Target, a transporter substrate-binding domain-containing protein from Alteromonas: MLSLLSDETVEYQLAYMPRKRINKLLENNDLQGVVIGVSPHWFSDGDKTKYLWSIPFIEDKDEIVSNADTPFEFQVDELSDKAMAGVRGLFYVGLNNAIEDGQLKRFDTESEEQIIDMIEHQRVNFGVVSKSTLAYLYDKNDYIKSIHISKVPHEEYFRHMLVPRHLSRTESHLNQRLQSELNTPEWRTMLRRYGVDFIEIDGGNPEIQ

Starting design, a 71-residue minibinder: PRLYLYDADTGELTRLKRLIGEEAIFPFYMNSLSILYPIPKDEPDDYVYVLVVYRDEDGDPVTALKRVKVN

Modelled complex:
Amino acid sequence: MLSLLSDETVEYQLAYMPRKRINKLLENNDLQGVVIGVSPHWFSDGDKTKYLWSIPFIEDKDEIVSNADTPFEFQVDELSDKAMAGVRGLFYVGLNNAIEDGQLKRFDTESEEQIIDMIEHQRVNFGVVSKSTLAYLYDKNDYIKSIHISKVPHEEYFRHMLVPRHLSRTESHLNQRLQSELNTPEWRTMLRRYGVDFIEIDGGNPEIQ
Amino acid sequence: PRLYLYDADTGELTRLKRLIGEEAIFPFYMNSLSILYPIPKDEPDDYVYVLVVYRDEDGDPVTALKRVKVN
């Protein structure tokens, strides 16, 4: 991805930060970069008025994953006395009420890979892991025999770049690069390797959700 | 573009030659907390870019992109 988005004018450098730190930088207009592959809903920006948002570039979903020996099928009335794993700082639509009410216990991890570890060791009843992460981990490891994926996912969404409003040139560059790359064989090969669907562009911004 | 990595906890300064993640590190694989810092290539030569890294009081990793005048 980085090599496909960089060009003769801009080179993109990857870094990682906890969600709470990103929130603080966004609140202060101090973030000098963009957040990769997120949904506006997760940042309370469903109307896209707080931040700039790239065109969508990935269709993804959050799967409900459990140990194959103790499979969990997601139902809203089955959350009581359960424990889940989630990534620290991420908001899980529809689960937060049960967590706040004390029905569902949440354990935080630093990554979705750590969620899989907790599921394998039966530390939780289920975890939330994106389809793209599962596909990548499946290619590297044989997780499929040890995990169960619920028929009903937690959420389906499109992934965007979140761009702070003071970085509008970066948003413009990213949209140009994404429009140029999304229909290329190189991009499609990358997505197929990670088990995600590509978004087809018809010469403009695709309508999302 | 001249890009350096500065570890403020150790004092180490390293010249970054090129992209990290050419090995298909998907941002959405790691999690949605990934950041892309845009490093302009269109000058001037009297500036360098420094990615400062450290851990805050809570032990959380922090990065900051700085544009530094040299000469």

The site centres on binder strand 3, whose backbone hydrogen-bonds to two target strands, one spanning Glu11 to Met17 and the other Val34 to Ile36. Nearby, binder aspartates form salt bridges with target Lys20, Arg21 and Arg88. All structures and outcomes here are computed, not measured in an assay. Each candidate is compared with the reference, the best design up to that point, and only improvements are carried forward.

## Candidate 1: I35V

Predicted affinity for I35V is diminished versus the reference. On strand 3, valine keeps the backbone hydrogen bond to target Ala15 but loses isoleucine's packing against target Ala15, Leu31 and Val35. The shorter side chain probably underfills this hydrophobic pocket.

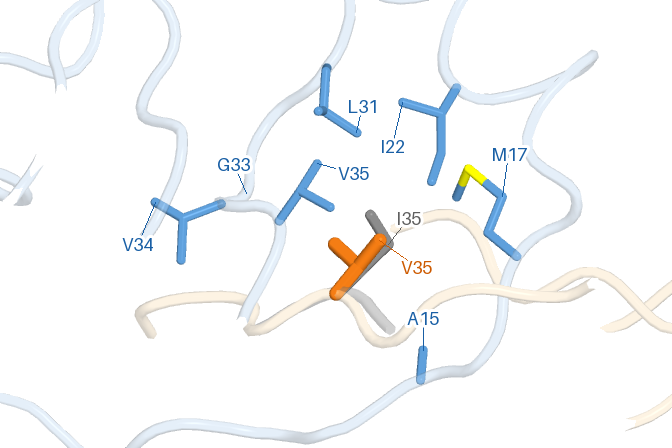
I35V beside target Ala15, Met17, Ile22 and Leu31, with the old side chain gray, the new one orange and target residues blue. These views use one predicted model apiece and draw its polar contacts as dashes; the description keeps to bonds found in a majority of the models.

## Candidate 2: D58A

The computed verdict on D58A is detrimental. Binder Asp58 reaches from a loop to form a salt bridge with target Lys20, which alanine cannot do. The variant has no reliable placement, plausibly reflecting the missing charge.

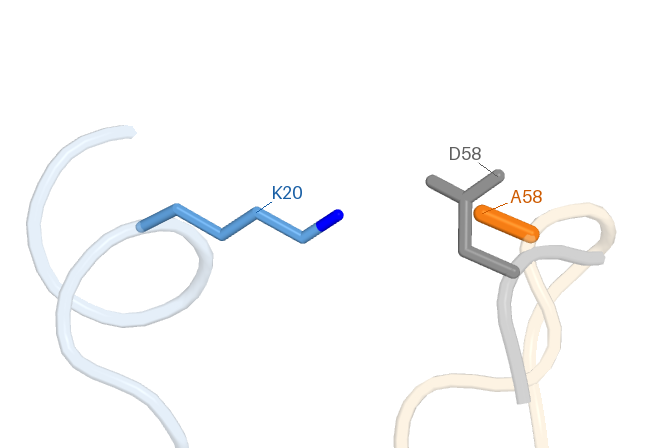
D58A laid onto the reference pose, beside target Lys20.

## Candidate 3: L36Y

Under L36Y, interaction with the target is predicted to be strongly disfavoured. Leu36, on binder strand 3, nestles among target Leu2, Tyr12, Leu14, Val34 and Ile36. Tyrosine leaves the binding mode uncertain, suggesting that its bulky, hydroxyl-bearing ring fits this nonpolar patch poorly.

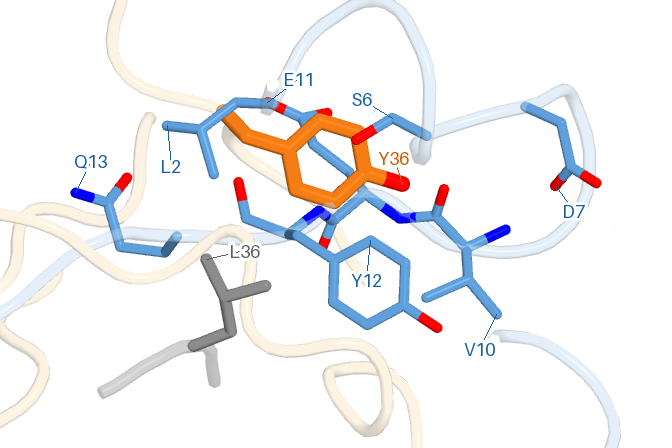
L36Y laid onto the reference pose, near target Leu2, Val10 and Tyr12.

## Candidate 4: D60W

With D60W, affinity is expected to stay about level. Tryptophan on strand 5 keeps the contact with target Pro18 but gives up the salt bridge to target Arg88, and binder Asp58 loses its bridge too. Packing by the large ring may offset these losses.

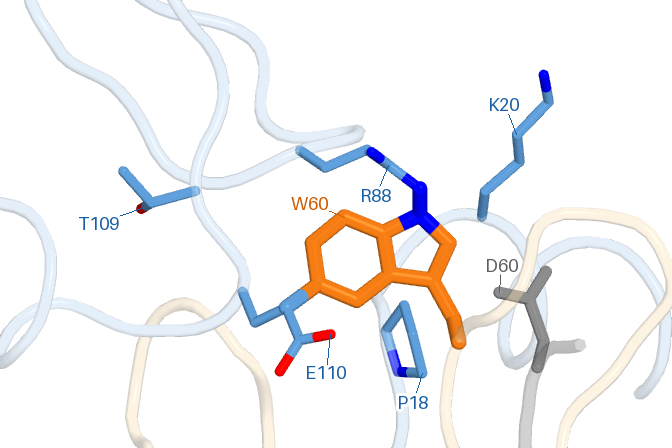
D60W with target Pro18, Lys20 and Arg88.

## Candidate 5: I39K

I39K appears highly detrimental to modelled binding. Binder Ile39, late in strand 3, lies against target Glu11 and hydrogen-bonds to its backbone. Although lysine could pair with that glutamate, no dependable complex emerges, so nonpolar contact may matter more here than complementary charge.

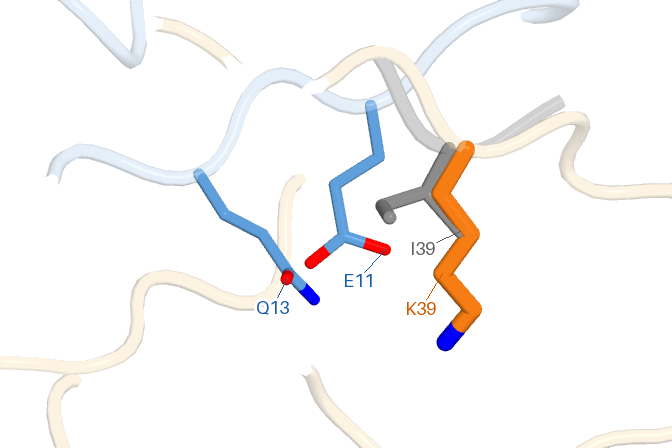
I39K with target Glu11 and Gln13.

## Candidate 6: F26Y

Predicted affinity for F26Y is severely compromised. Phe26, in a binder loop, rests against target Met1, whereas the tyrosine variant cannot be placed with confidence. That contact alone does not explain why an added hydroxyl costs so much.

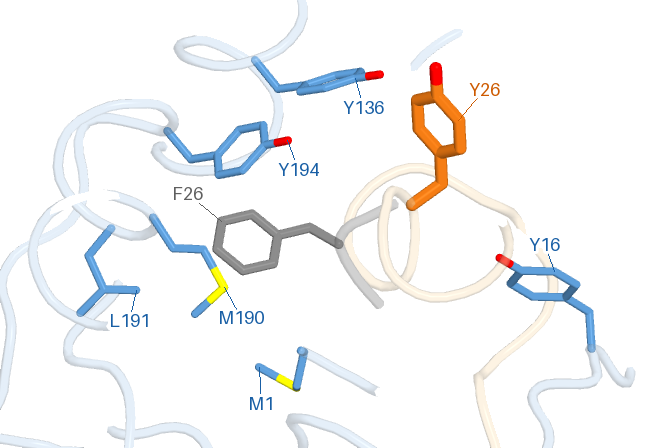
F26Y laid onto the reference pose, near target Met1, Tyr16, Tyr136 and Tyr194.

## Candidate 7: I39V

I39V leaves computed affinity greatly diminished. Valine retains isoleucine's branching and nonpolar character, yet the pairing with target Glu11 gives way to an uncertain complex. Side-chain length seems to matter, though the contacts do not account for so large a drop.

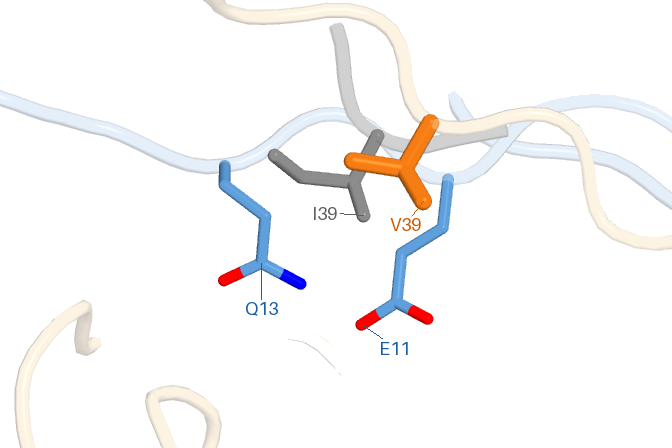
I39V with target Glu11 and Gln13.

## Candidate 8: I25K

The modelled verdict on I25K is inconsequential. In this binder loop, isoleucine only grazes target Leu14 and Tyr16, and lysine likewise skims target Tyr16 and Tyr194, so little seems at stake. Binder Phe26 also parts from target Met1 without evident cost.

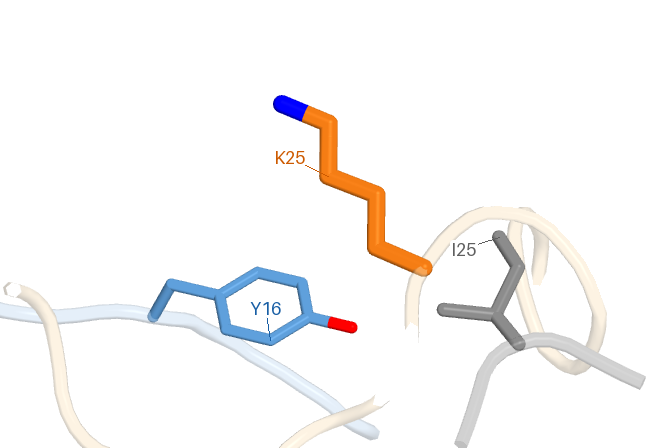
I25K near target Tyr16, with the old binder laid onto the new pose.

## Candidate 9: L19P

Under L19P, interaction is predicted to be favoured, and this candidate becomes the reference. The loop residue trades leucine's contact with target Leu2 for proline's with target Glu11. Binder Ile20 gains a backbone hydrogen bond to target Gln13, while binder Leu3 and Phe26 lose contacts. Proline restricts the backbone and may hold the loop in a shape suited to the target strand.

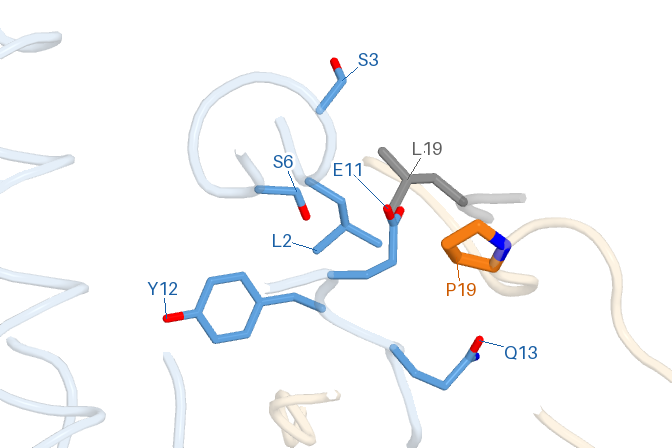
L19P with target Leu2, Glu11, Tyr12 and Gln13.

## Candidate 10: L36H

With L36H, affinity is expected to fall sharply. Binder Leu36 now sits against target Tyr12, Val34, Ile36 and Met161, and histidine yields no trustworthy arrangement. As with tyrosine, a rigid ring with polar atoms seems a poor replacement for an aliphatic side chain.

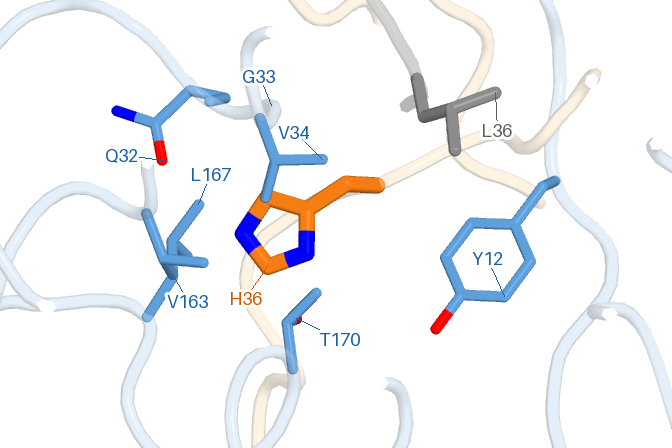
L36H laid onto the reference pose, near target Tyr12, Val34 and Thr170.

## Candidate 11: I35R

I35R appears very damaging to predicted binding. Binder Ile35 is surrounded by target Met17, Ile22 and Gly33 to Val35, while the arginine variant finds no settled position. Burying a long, charged side chain in this pocket is probably costly.

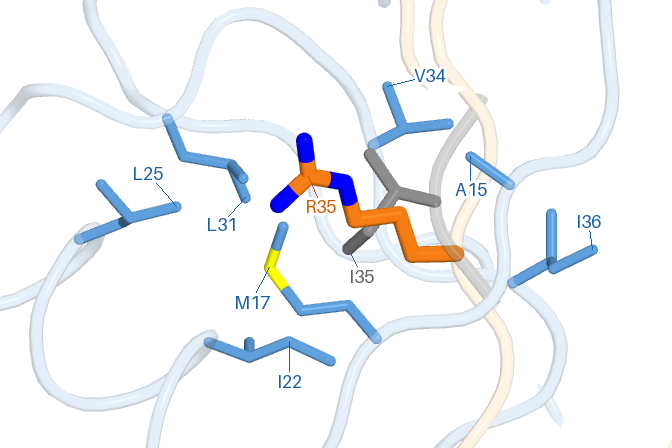
I35R with target Ala15, Met17, Ile22 and Val34.

## Candidate 12: I39L

Computed affinity for I39L is essentially unaltered. Leucine preserves the backbone hydrogen bond with target Glu11 and adds packing against target Glu11 and Gln13. Given the valine and lysine results, the position seems to need a nonpolar side chain of isoleucine's size, whatever its branching.

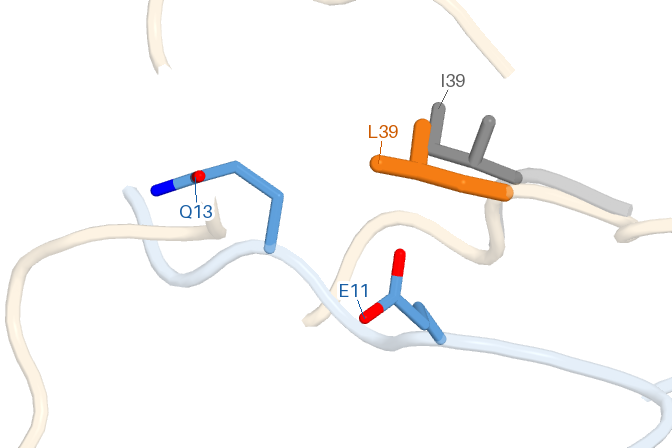
I39L with target Glu11 and Gln13.

## Candidate 13: L51E

Predicted affinity for L51E is far below that of the reference. Leu51, on binder strand 4, leans on target Gln13, and with glutamate the complex is poorly defined. A carboxylate may be hard to accommodate there or may disturb the binder's own sheet.

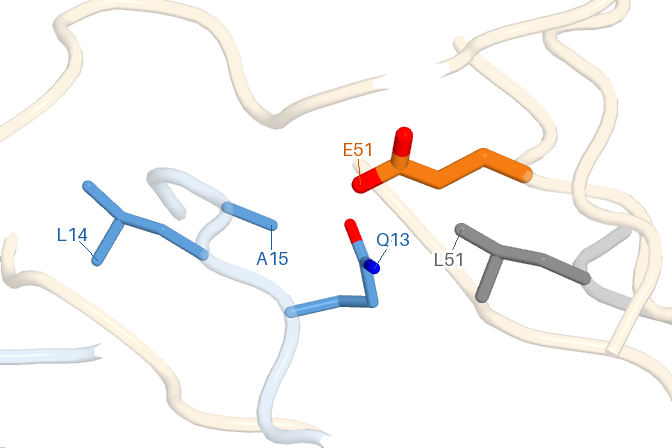
L51E with target Gln13, Leu14 and Ala15.

## Candidate 14: I39R

The computed verdict on I39R is strongly detrimental. The backbone pairing of binder Ile39 with target Glu11 is replaced by an unreliable placement. This echoes lysine and again suggests that a nearby target acid is not enough to make a positive charge welcome.

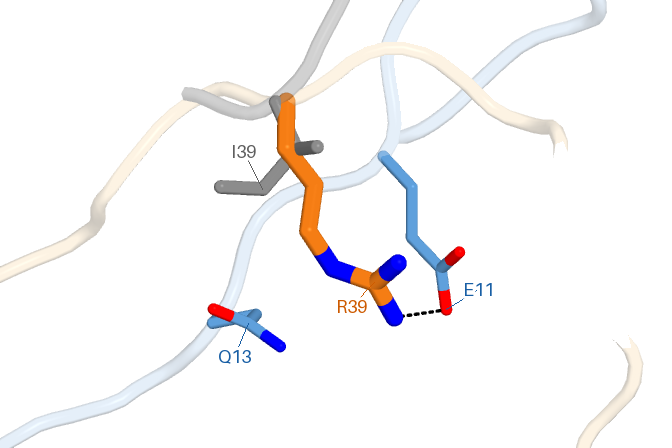
I39R with target Glu11 and Gln13.

## Candidate 15: A64E

Under A64E, modelled interaction is favoured, and the substitution joins L19P in the reference. Alanine on strand 5 makes no consistent target contact, whereas glutamate reaches target Arg21 to form a salt bridge, the likeliest source of the gain. Among other shifts, binder Glu57 pairs with target Lys20, and binder Ile25 and Pro27 meet target Tyr194 and Tyr16, respectively.

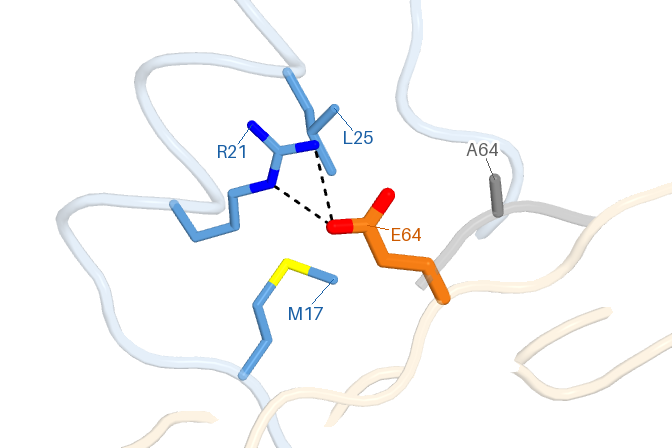
A64E with target Met17, Arg21 and Leu25.

## Candidate 16: T63G

With T63G, affinity is expected to increase, and the reference takes on this substitution too. Glycine gives up threonine's packing against target Ala15 but keeps the backbone hydrogen bond with target Tyr16. Binder Glu64 now touches target Met17, and binder Pro19 and Phe28 also gain contacts. Removing the side chain may let strand 5 settle more closely against the target.

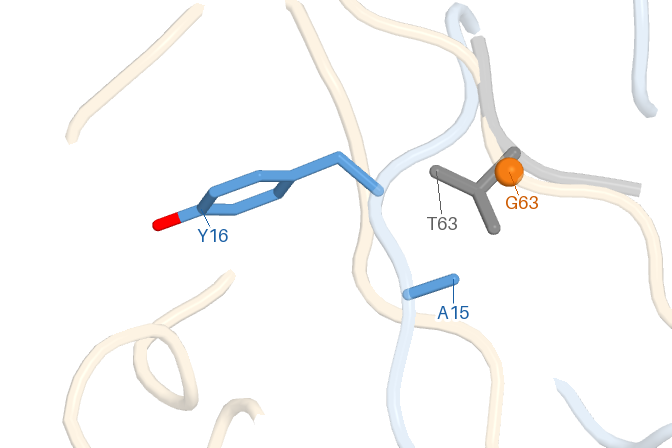
T63G with target Ala15 and Tyr16.

## Candidate 17: E57R

E57R appears inconsequential for predicted binding. In the current reference, binder loop residue Glu57 merely brushes target Lys20, and arginine makes no lasting contact. The bridge from binder Asp58 to target Lys20 also disappears, suggesting that its loss alone does not explain the D58A result.

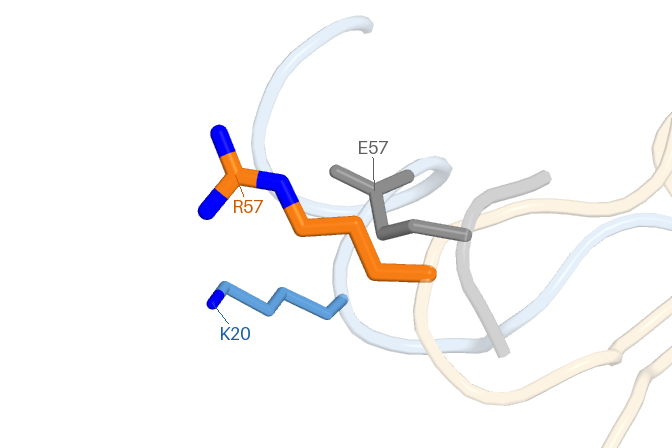
E57R with target Lys20.

## Candidate 18: F28Q

Modelled affinity for F28Q is about unchanged. Phenylalanine in this binder loop lies against target Ser132 and Thr133, while glutamine makes only glancing contact with target Ser111. The ring probably gains little from these small polar residues.

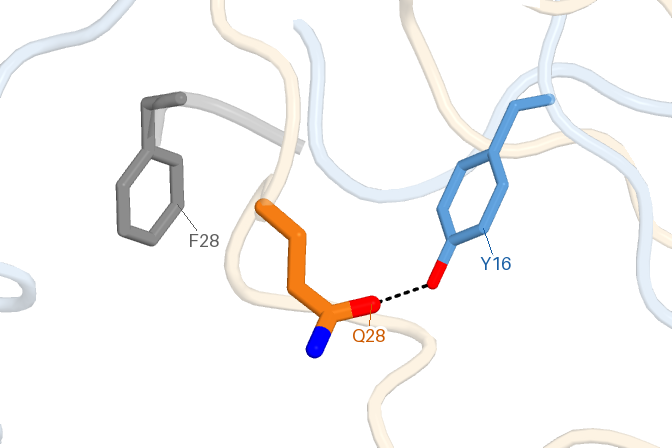
F28Q near target Tyr16, with the old binder laid onto the new pose.

## Final design and target preferences

The best design, L19P+T63G+A64E, has a confidently modelled interface and is predicted to bind far better than the start: PRLYLYDADTGELTRLKRPIGEEAIFPFYMNSLSILYPIPKDEPDDYVYVLVVYRDEDGDPVGELKRVKVN

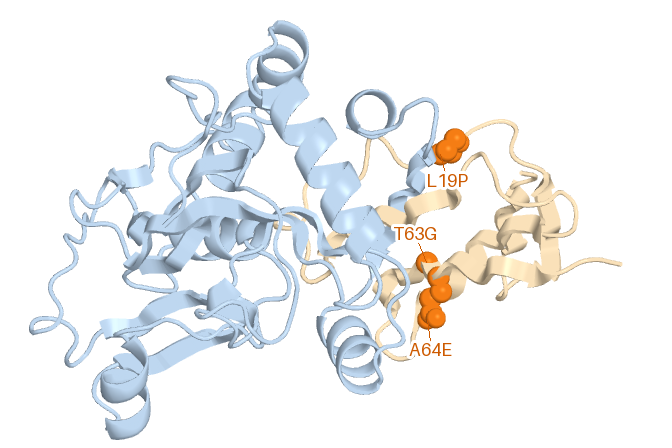
The whole final complex, with the target pale blue, the binder pale orange and side chains that differ from the start as orange spheres.

The predictions favour a binder whose strand 3 pairs with both target strands and carries well-fitted aliphatic side chains: isoleucine at 35, leucine at 36, and isoleucine or leucine at 39. Around this core, they favour binder Pro19 in the loop, Leu51 against target Gln13, Gly63 beside target Tyr16, and acidic residues at 58 and 64 facing target Lys20 and Arg21.

They disfavour valine or positive charge at binder positions 35 and 39, polar rings at 36, glutamate at 51, alanine at 58, and tyrosine in place of Phe26. Binder positions 25, 28, 57 and 60 each tolerate the one substitution tried and seem to offer the most freedom.